User: How does this nanobody sit on its target, the Corynebacterium UPF0102 protein IW254_000849?

Target: MSTHTADLGVTGERIARQFYEDGGFKLIDANYRSKAGEIDLIVGSDPGSGPANVVFVEVKTRRGRGFGTVESVSHRKMARMRKVAAEWLRGKPLVDVRFDVVEVLIRDHDDHAQLRVFQGVDDGSC

Starting nanobody: QVQLVESGGALVQPGGSLRLSCAASGFSISSNTMRWYRQAPGKEREWVAGMITFVNLPSYEDSVKGRFTISRDDARNTVYLQMNSLKPEDTAVYYCNVNLGRSYWGQGTQVTVSS

Folding the sequences together gives this model.
């Protein structure tokens, strides 16, 4: 049975998934793995008369008092995410794509979860 | 702010060639799907070509396959549409597009194919 770290990650991913589902996205895949790495959540939505949207999500979960300093995604991390996403996209029709980072903070005192969502991250974004 | 600026539209004769450019700012094309659309007078805007940039596998509407080529220059944050063997029915305003949670469009560039 998992301990605190494994349970925390599963909890954070469940919370992040719910955030996207509340926003009209559906889960396509979770914990997708390839030789280049992994992606925590792949969610999608249908914008009606246009192409579908696919969002590749990294979930960072922690227990504590606050989120800390906002940091940009490194070039190396983005290159890895793009490589894994390209593996998943192979053979699929043209879709809109986006990379998100979701930080989930589970507070020590009351177990409430807080989210900080960075939509559309890239390695040159401000 | 997100911006897309198309350029390169011109008047050309049938059979001619033209290269359109879409300069992007406020986001990186290298993590996104980039598309070209066109709109002829009195018609609805129609998709022409697109690519998920980091997959490097372009996609085309049937009537332009073999004549048009979408490409990119990540260093210049620019997407191109090379249009060869142009026909009068290619006459339209050409638009660049990206979806970053909402659709963003450029102002368009006019292509006119006329004898």
């Amino acid at each position: 049975m998992s301990t605190h770290t494994a349970d925390l990650g599963v909890t954070g991913e469940r919370i992040a998934r719910q955030f996207y589902e509340d926003g009209g996205f559906k889960l396509i895949d979770a914990n997708y793995r390839s030789k280049a790495g992994e992606i925590d959540l792949i969610v999608g939505s249908d914008p009606g008369s246009g192409p579908a949207n696919v969002v590749f999500v990294e979930v960072k979960t922690r227990r504590g008092r606050g989120f800390g300093t906002v940091e940009s995604v490194s070039h190396r991390k983005m290159a890895r995410m793009r490589k894994v996403a390209a593996e998943w996209l192979r053979g699929k029709p043209l879709v809109d794509v986006r990379f998100d980072v979701v930080e989930v903070l589970i507070r020590d005192h009351d177990d409430h979860a807080q989210l900080r969502v960075f939509q559309g991250v890239d390695d040159g974004s401000c | 702010q997100v911006q897309l600026v198309e350029s390169g539209g011109a008047l050309v004769q049938p059979g001619g060639s033209l290269r359109l450019s879409c300069a992007a700012s406020g986001f990186s094309i290298s993590s996104n799907t980039m598309r070209w659309y066109r709109q002829a007078p009195g018609k609805e805007r129609e998709w022409v070509a697109g690519m998920i940039t980091f997959v490097n596998l372009p996609s085309y509407e049937d009537s332009v396959k073999g004549r048009f080529t979408i490409s990119r220059d990540d260093a210049r944050n620019t997407v191109y549409l090379q249009m060869n063997s142009l026909k009068p029915e290619d006459t339209a305003v050409y638009y660049c597009n990206v979806n970053l949670g909402r659709s963003y469009w450029g102002q368009g560039t006019q292509v006119t194919v006329s004898s």

Expert: With each chain numbered sequentially, not by an antibody scheme, the binder's CDR2 residues I52, F54 and V55 cover a largely hydrophobic patch around target A86, L89 and V97. Binder T33, R35, W47 and S59 surround target L94, while R35 forms a salt bridge with target D96 and CDR3's N99 hydrogen-bonds to target N53 and D96. In CDR1, S28 meets target D122 and S31 meets target R82. These structures, and every verdict on binding, are computed rather than measured.

User: Briefly, what does T33V do to binding?

Expert: It impairs predicted binding severely. Binder T33 rests against target L94 and V95 and hydrogen-bonds to the V95 backbone; with valine, no reliable pose emerges. Valine has nearly the same shape, so the missing hydroxyl is the likely cause.

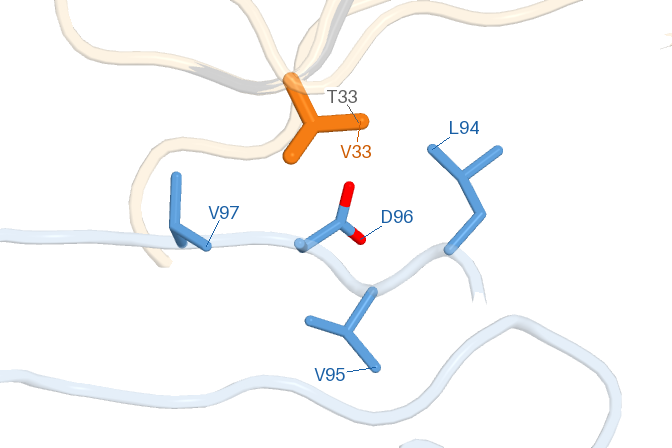
T33V laid onto the parent's pose, with the old side chain gray, the new one orange, and target L94, V95, D96 and V97 blue. Only one of the repeated predictions is pictured each time, with dashes for its possible hydrogen bonds; the discussion ignores those that don't recur across predictions.

User: Would you expect I52F to loosen the binder's hold?

Expert: Yes, the modelled hold loosens greatly. Binder I52 nestles among target L89, L94 and V97, and the variant cannot be placed with confidence. Phenylalanine is also hydrophobic, but its ring may not fit that space.

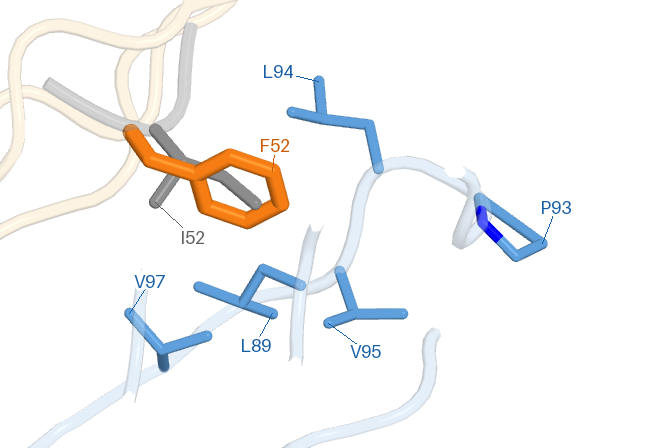
I52F beside target L89, L94 and V97.

User: What is the impact of I52R on binding strength?

Expert: Predicted strength drops sharply, again without a dependable pose. Arginine would put a long, charged side chain among target L89, L94 and V97, probably a poor match in both shape and chemistry.

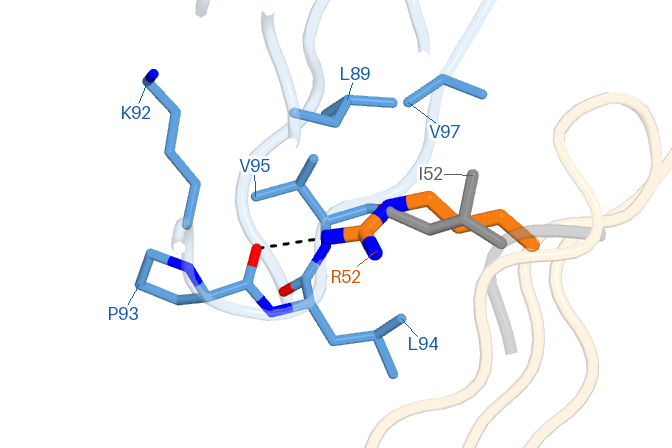
I52R with target L89, K92, L94 and V97.

User: Does S28G make it bind better?

Expert: Yes, predicted binding goes up. Glycine keeps the backbone hydrogen bond to target D122 but gives up serine's packing there, and binder N99 loses its hydrogen bond to target D96. These contacts don't explain the gain. The S28G variant becomes the parent sequence, on which the next swap is made.

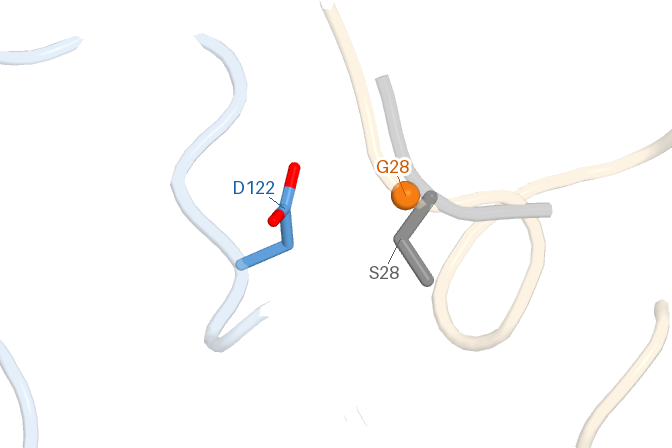
S28G next to target D122.

User: And S31W, in brief?

Expert: It badly impairs computed binding. Binder S31 hydrogen-bonds to target R82 and lies against target F99, whereas the tryptophan variant has no trustworthy placement. The big ring likely crowds the site, besides removing the hydroxyl.

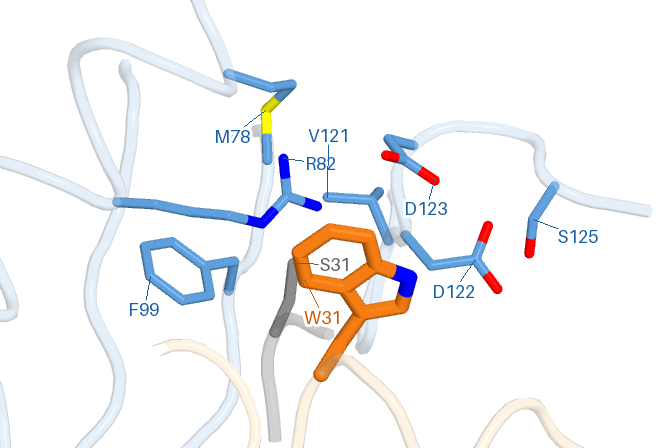
S31W among target M78, R82, F99 and D122.

User: Should G28Y weaken the grip?

Expert: No, the predicted grip is about the same. Tyrosine leans on target D122 and G124 but loses the backbone hydrogen bond to D122, perhaps an even trade. The parent sequence keeps glycine.

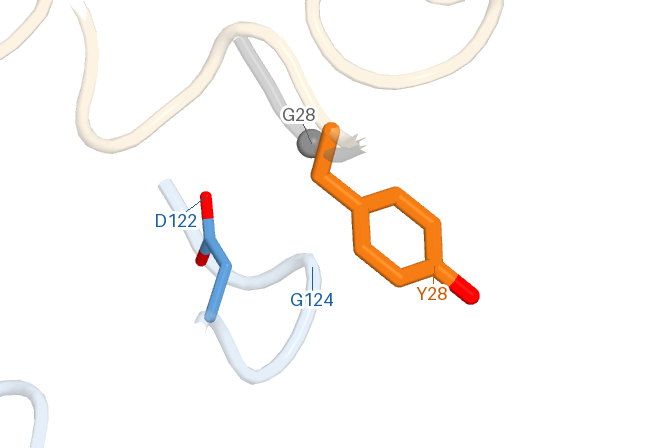
G28Y beside target D122 and G124.

User: How does I52L affect binding strength?

Expert: Modelled strength falls steeply, and the pose becomes uncertain. Leucine matches isoleucine in size and hydrophobicity but branches differently. Together with the phenylalanine and arginine steps, this suggests that target L89, L94 and V97 select for isoleucine's particular shape.

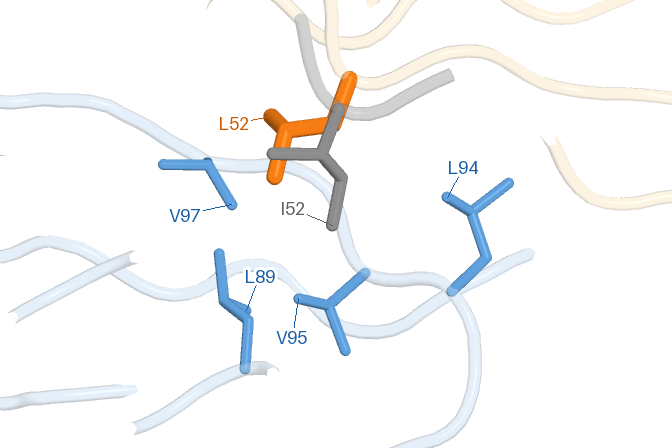
I52L with target L89, L94, V95 and V97.

User: Quick question: does S31E help?

Expert: No, it is predicted to bind far worse, with no settled pose. Glutamate might seem a partner for target R82, serine's hydrogen-bonding neighbor, but it is longer and target D122 and D123 are close. Crowding, repulsion or both could be responsible.

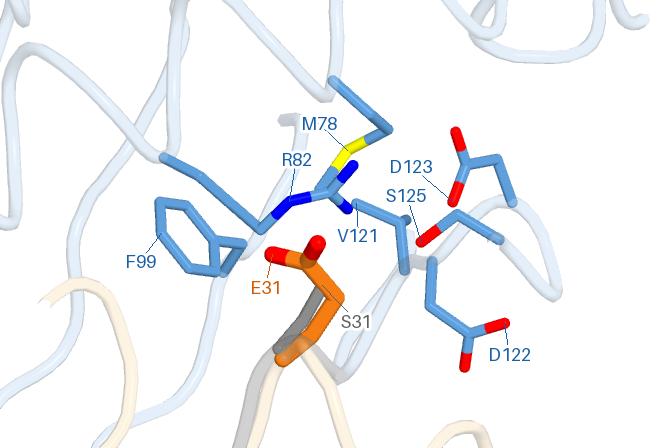
S31E laid onto the parent's pose, near target R82, F99, D122 and D123.

User: What does G28D do to binding?

Expert: It impairs it heavily in the prediction. Aspartate keeps the backbone hydrogen bond and touches target D122, but sets its negative charge beside target D122 and D123. Binder D74 also loses contact with target C126. Since bulky tyrosine is tolerated here, charge is a likelier problem than size.

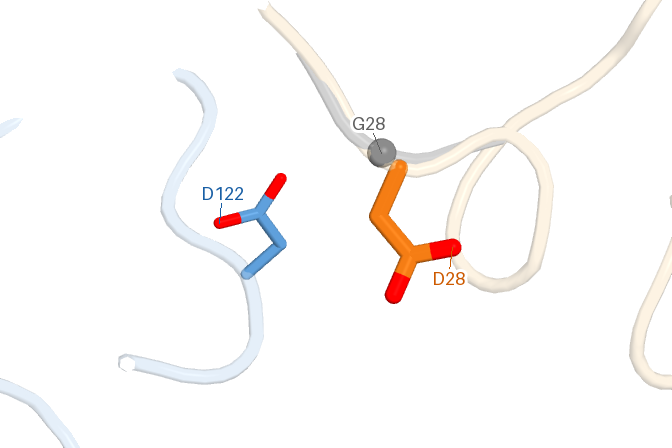
G28D next to target D122.

User: Would you expect F54T to loosen the hold?

Expert: Yes, the computed hold is much looser. Binder F54 spans target R82, A85, A86 and L89 on a helix and V97 and F99 on a strand; threonine only grazes R82, V97 and F99. The binder shifts, bringing its V55 onto target R82 and F99 and its L57 onto target L89. Meanwhile, binder G28 loses its bond to target D122, and binder S31 parts from R82 and F99. The ring appears to anchor the pose.

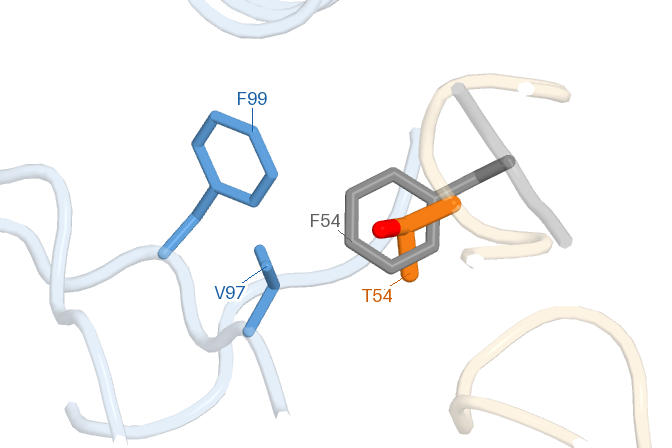
F54T near target V97 and F99, with the old binder laid onto the new pose.

User: What is the effect of L100D on binding strength?

Expert: Predicted strength decreases greatly. Binder L100, in CDR3, only brushes target R98, yet the aspartate variant yields no convincing pose despite offering an opposite charge. So light a contact doesn't account for the loss.

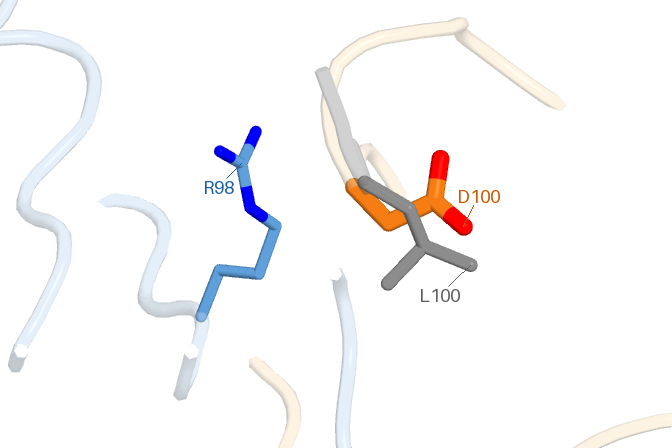
L100D beside target R98.

User: Does L57K make it bind better?

Expert: Yes, modelled binding goes up, and L57K joins S28G in the parent sequence. Neither leucine nor lysine at this CDR2 position touches the target consistently, so the contacts leave the gain unexplained.

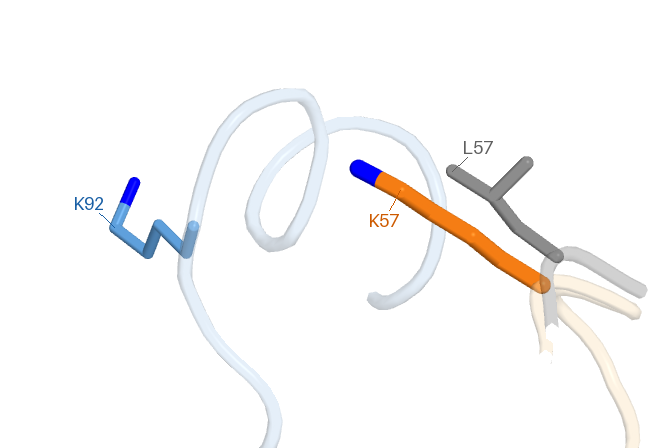
L57K with target K92.

User: Briefly, how does S31T fare?

Expert: It impairs predicted binding, though less than tryptophan or glutamate. Threonine touches target M78, R82, F99 and D122 and hydrogen-bonds to the target's V121 backbone, but serine's bond to R82 is gone. The new contacts apparently don't make up for that loss or for the extra bulk.

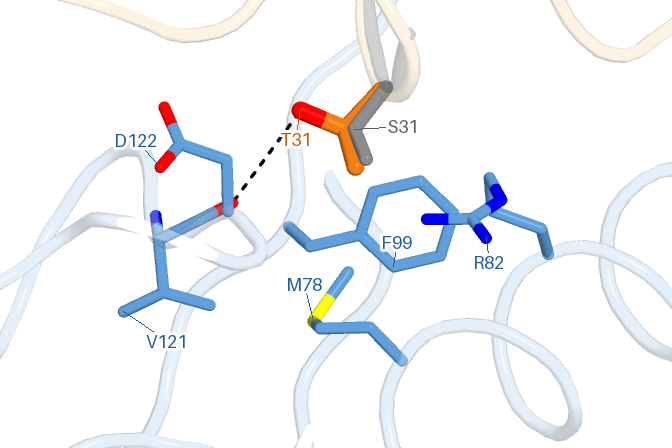
S31T among target M78, R82, F99, V121 and D122.

User: Would F54W weaken the hold?

Expert: Yes, it is expected to weaken drastically, and no reliable pose remains. Tryptophan probably overfills the space that phenylalanine occupies between the target's helix and strand, just as threonine seems to underfill it.

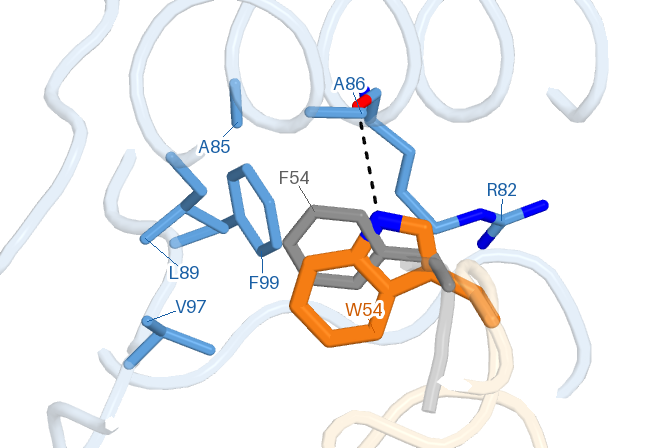
F54W with target R82, A85, A86, L89, V97 and F99.

User: What impact does T33I have on binding strength?

Expert: Computed strength falls a long way. In the current parent sequence, T33 lies against target L94, V95 and D96 and hydrogen-bonds to the backbones of target V95 and V97. The isoleucine variant cannot be placed reliably. Like valine, it lacks the hydroxyl, which again points to those bonds.

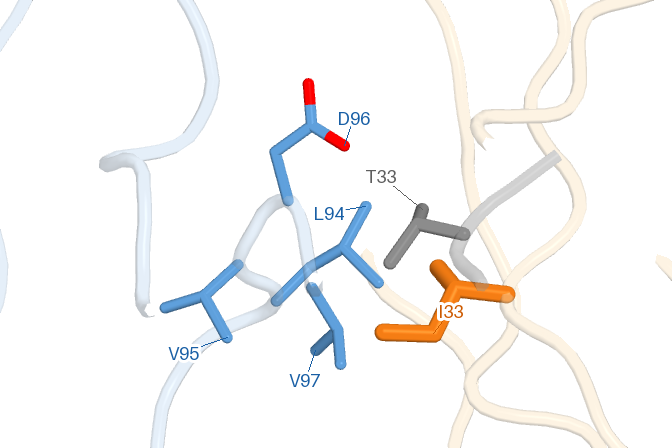
T33I beside target L94, V95, D96 and V97.

User: Does N32F make it bind better?

Expert: Yes, predicted binding rises, and the swap is kept. Binder N32 only skims target V97 and R98, while phenylalanine settles against target R98, G120 and D122. Binder N99 also regains its hydrogen bond to target D96. Aromatic rings pack well along arginine, and this one plausibly fills unused space.

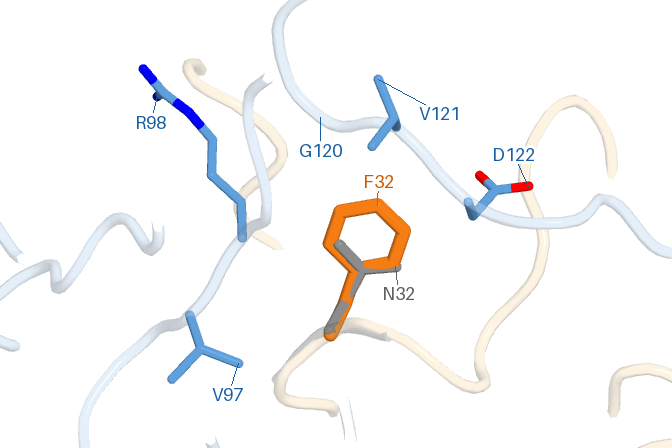
N32F among target V97, R98, G120 and D122.

User: Which design comes out best overall?

Expert: S28G+N32F+L57K, which is predicted to bind far better than the start and has a confidently modelled interface.

Its sequence: QVQLVESGGALVQPGGSLRLSCAASGFGISSFTMRWYRQAPGKEREWVAGMITFVNKPSYEDSVKGRFTISRDDARNTVYLQMNSLKPEDTAVYYCNVNLGRSYWGQGTQVTVSS

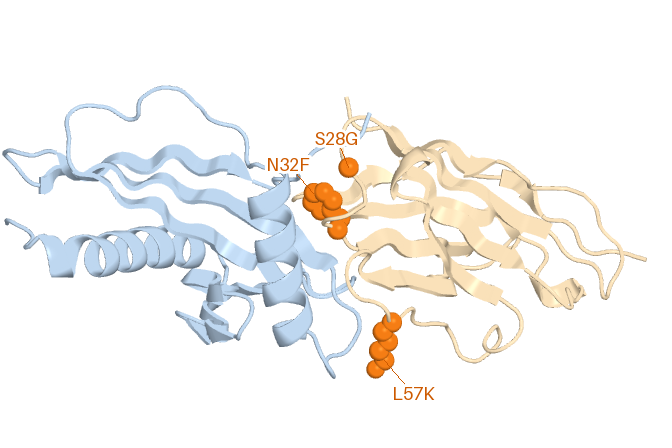
The whole final complex, target pale blue and binder pale orange, with S28G+N32F+L57K marked by orange spheres.

User: So what does this target want from a binder?

Expert: The predictions favor a closely fitted hydrophobic core, with binder I52 against target L89, L94 and V97, and binder F54 bridging helix and strand. Beside it they favor small hydroxyl side chains: binder T33 for the backbone of target V95 and V97, and binder S31 for target R82. Binder R35, W47, V55, S59 and N99 also line the interface, though no step tests them.

At the edges, the predictions favor phenylalanine at binder position 32 against target R98, glycine at 28 with tyrosine about as good, and, for unclear reasons, lysine at 57. They disfavor reshaping binder positions 52 or 54, enlarging 31, removing the hydroxyl at 33, putting aspartate at 100, or adding negative charge near target D122 and D123.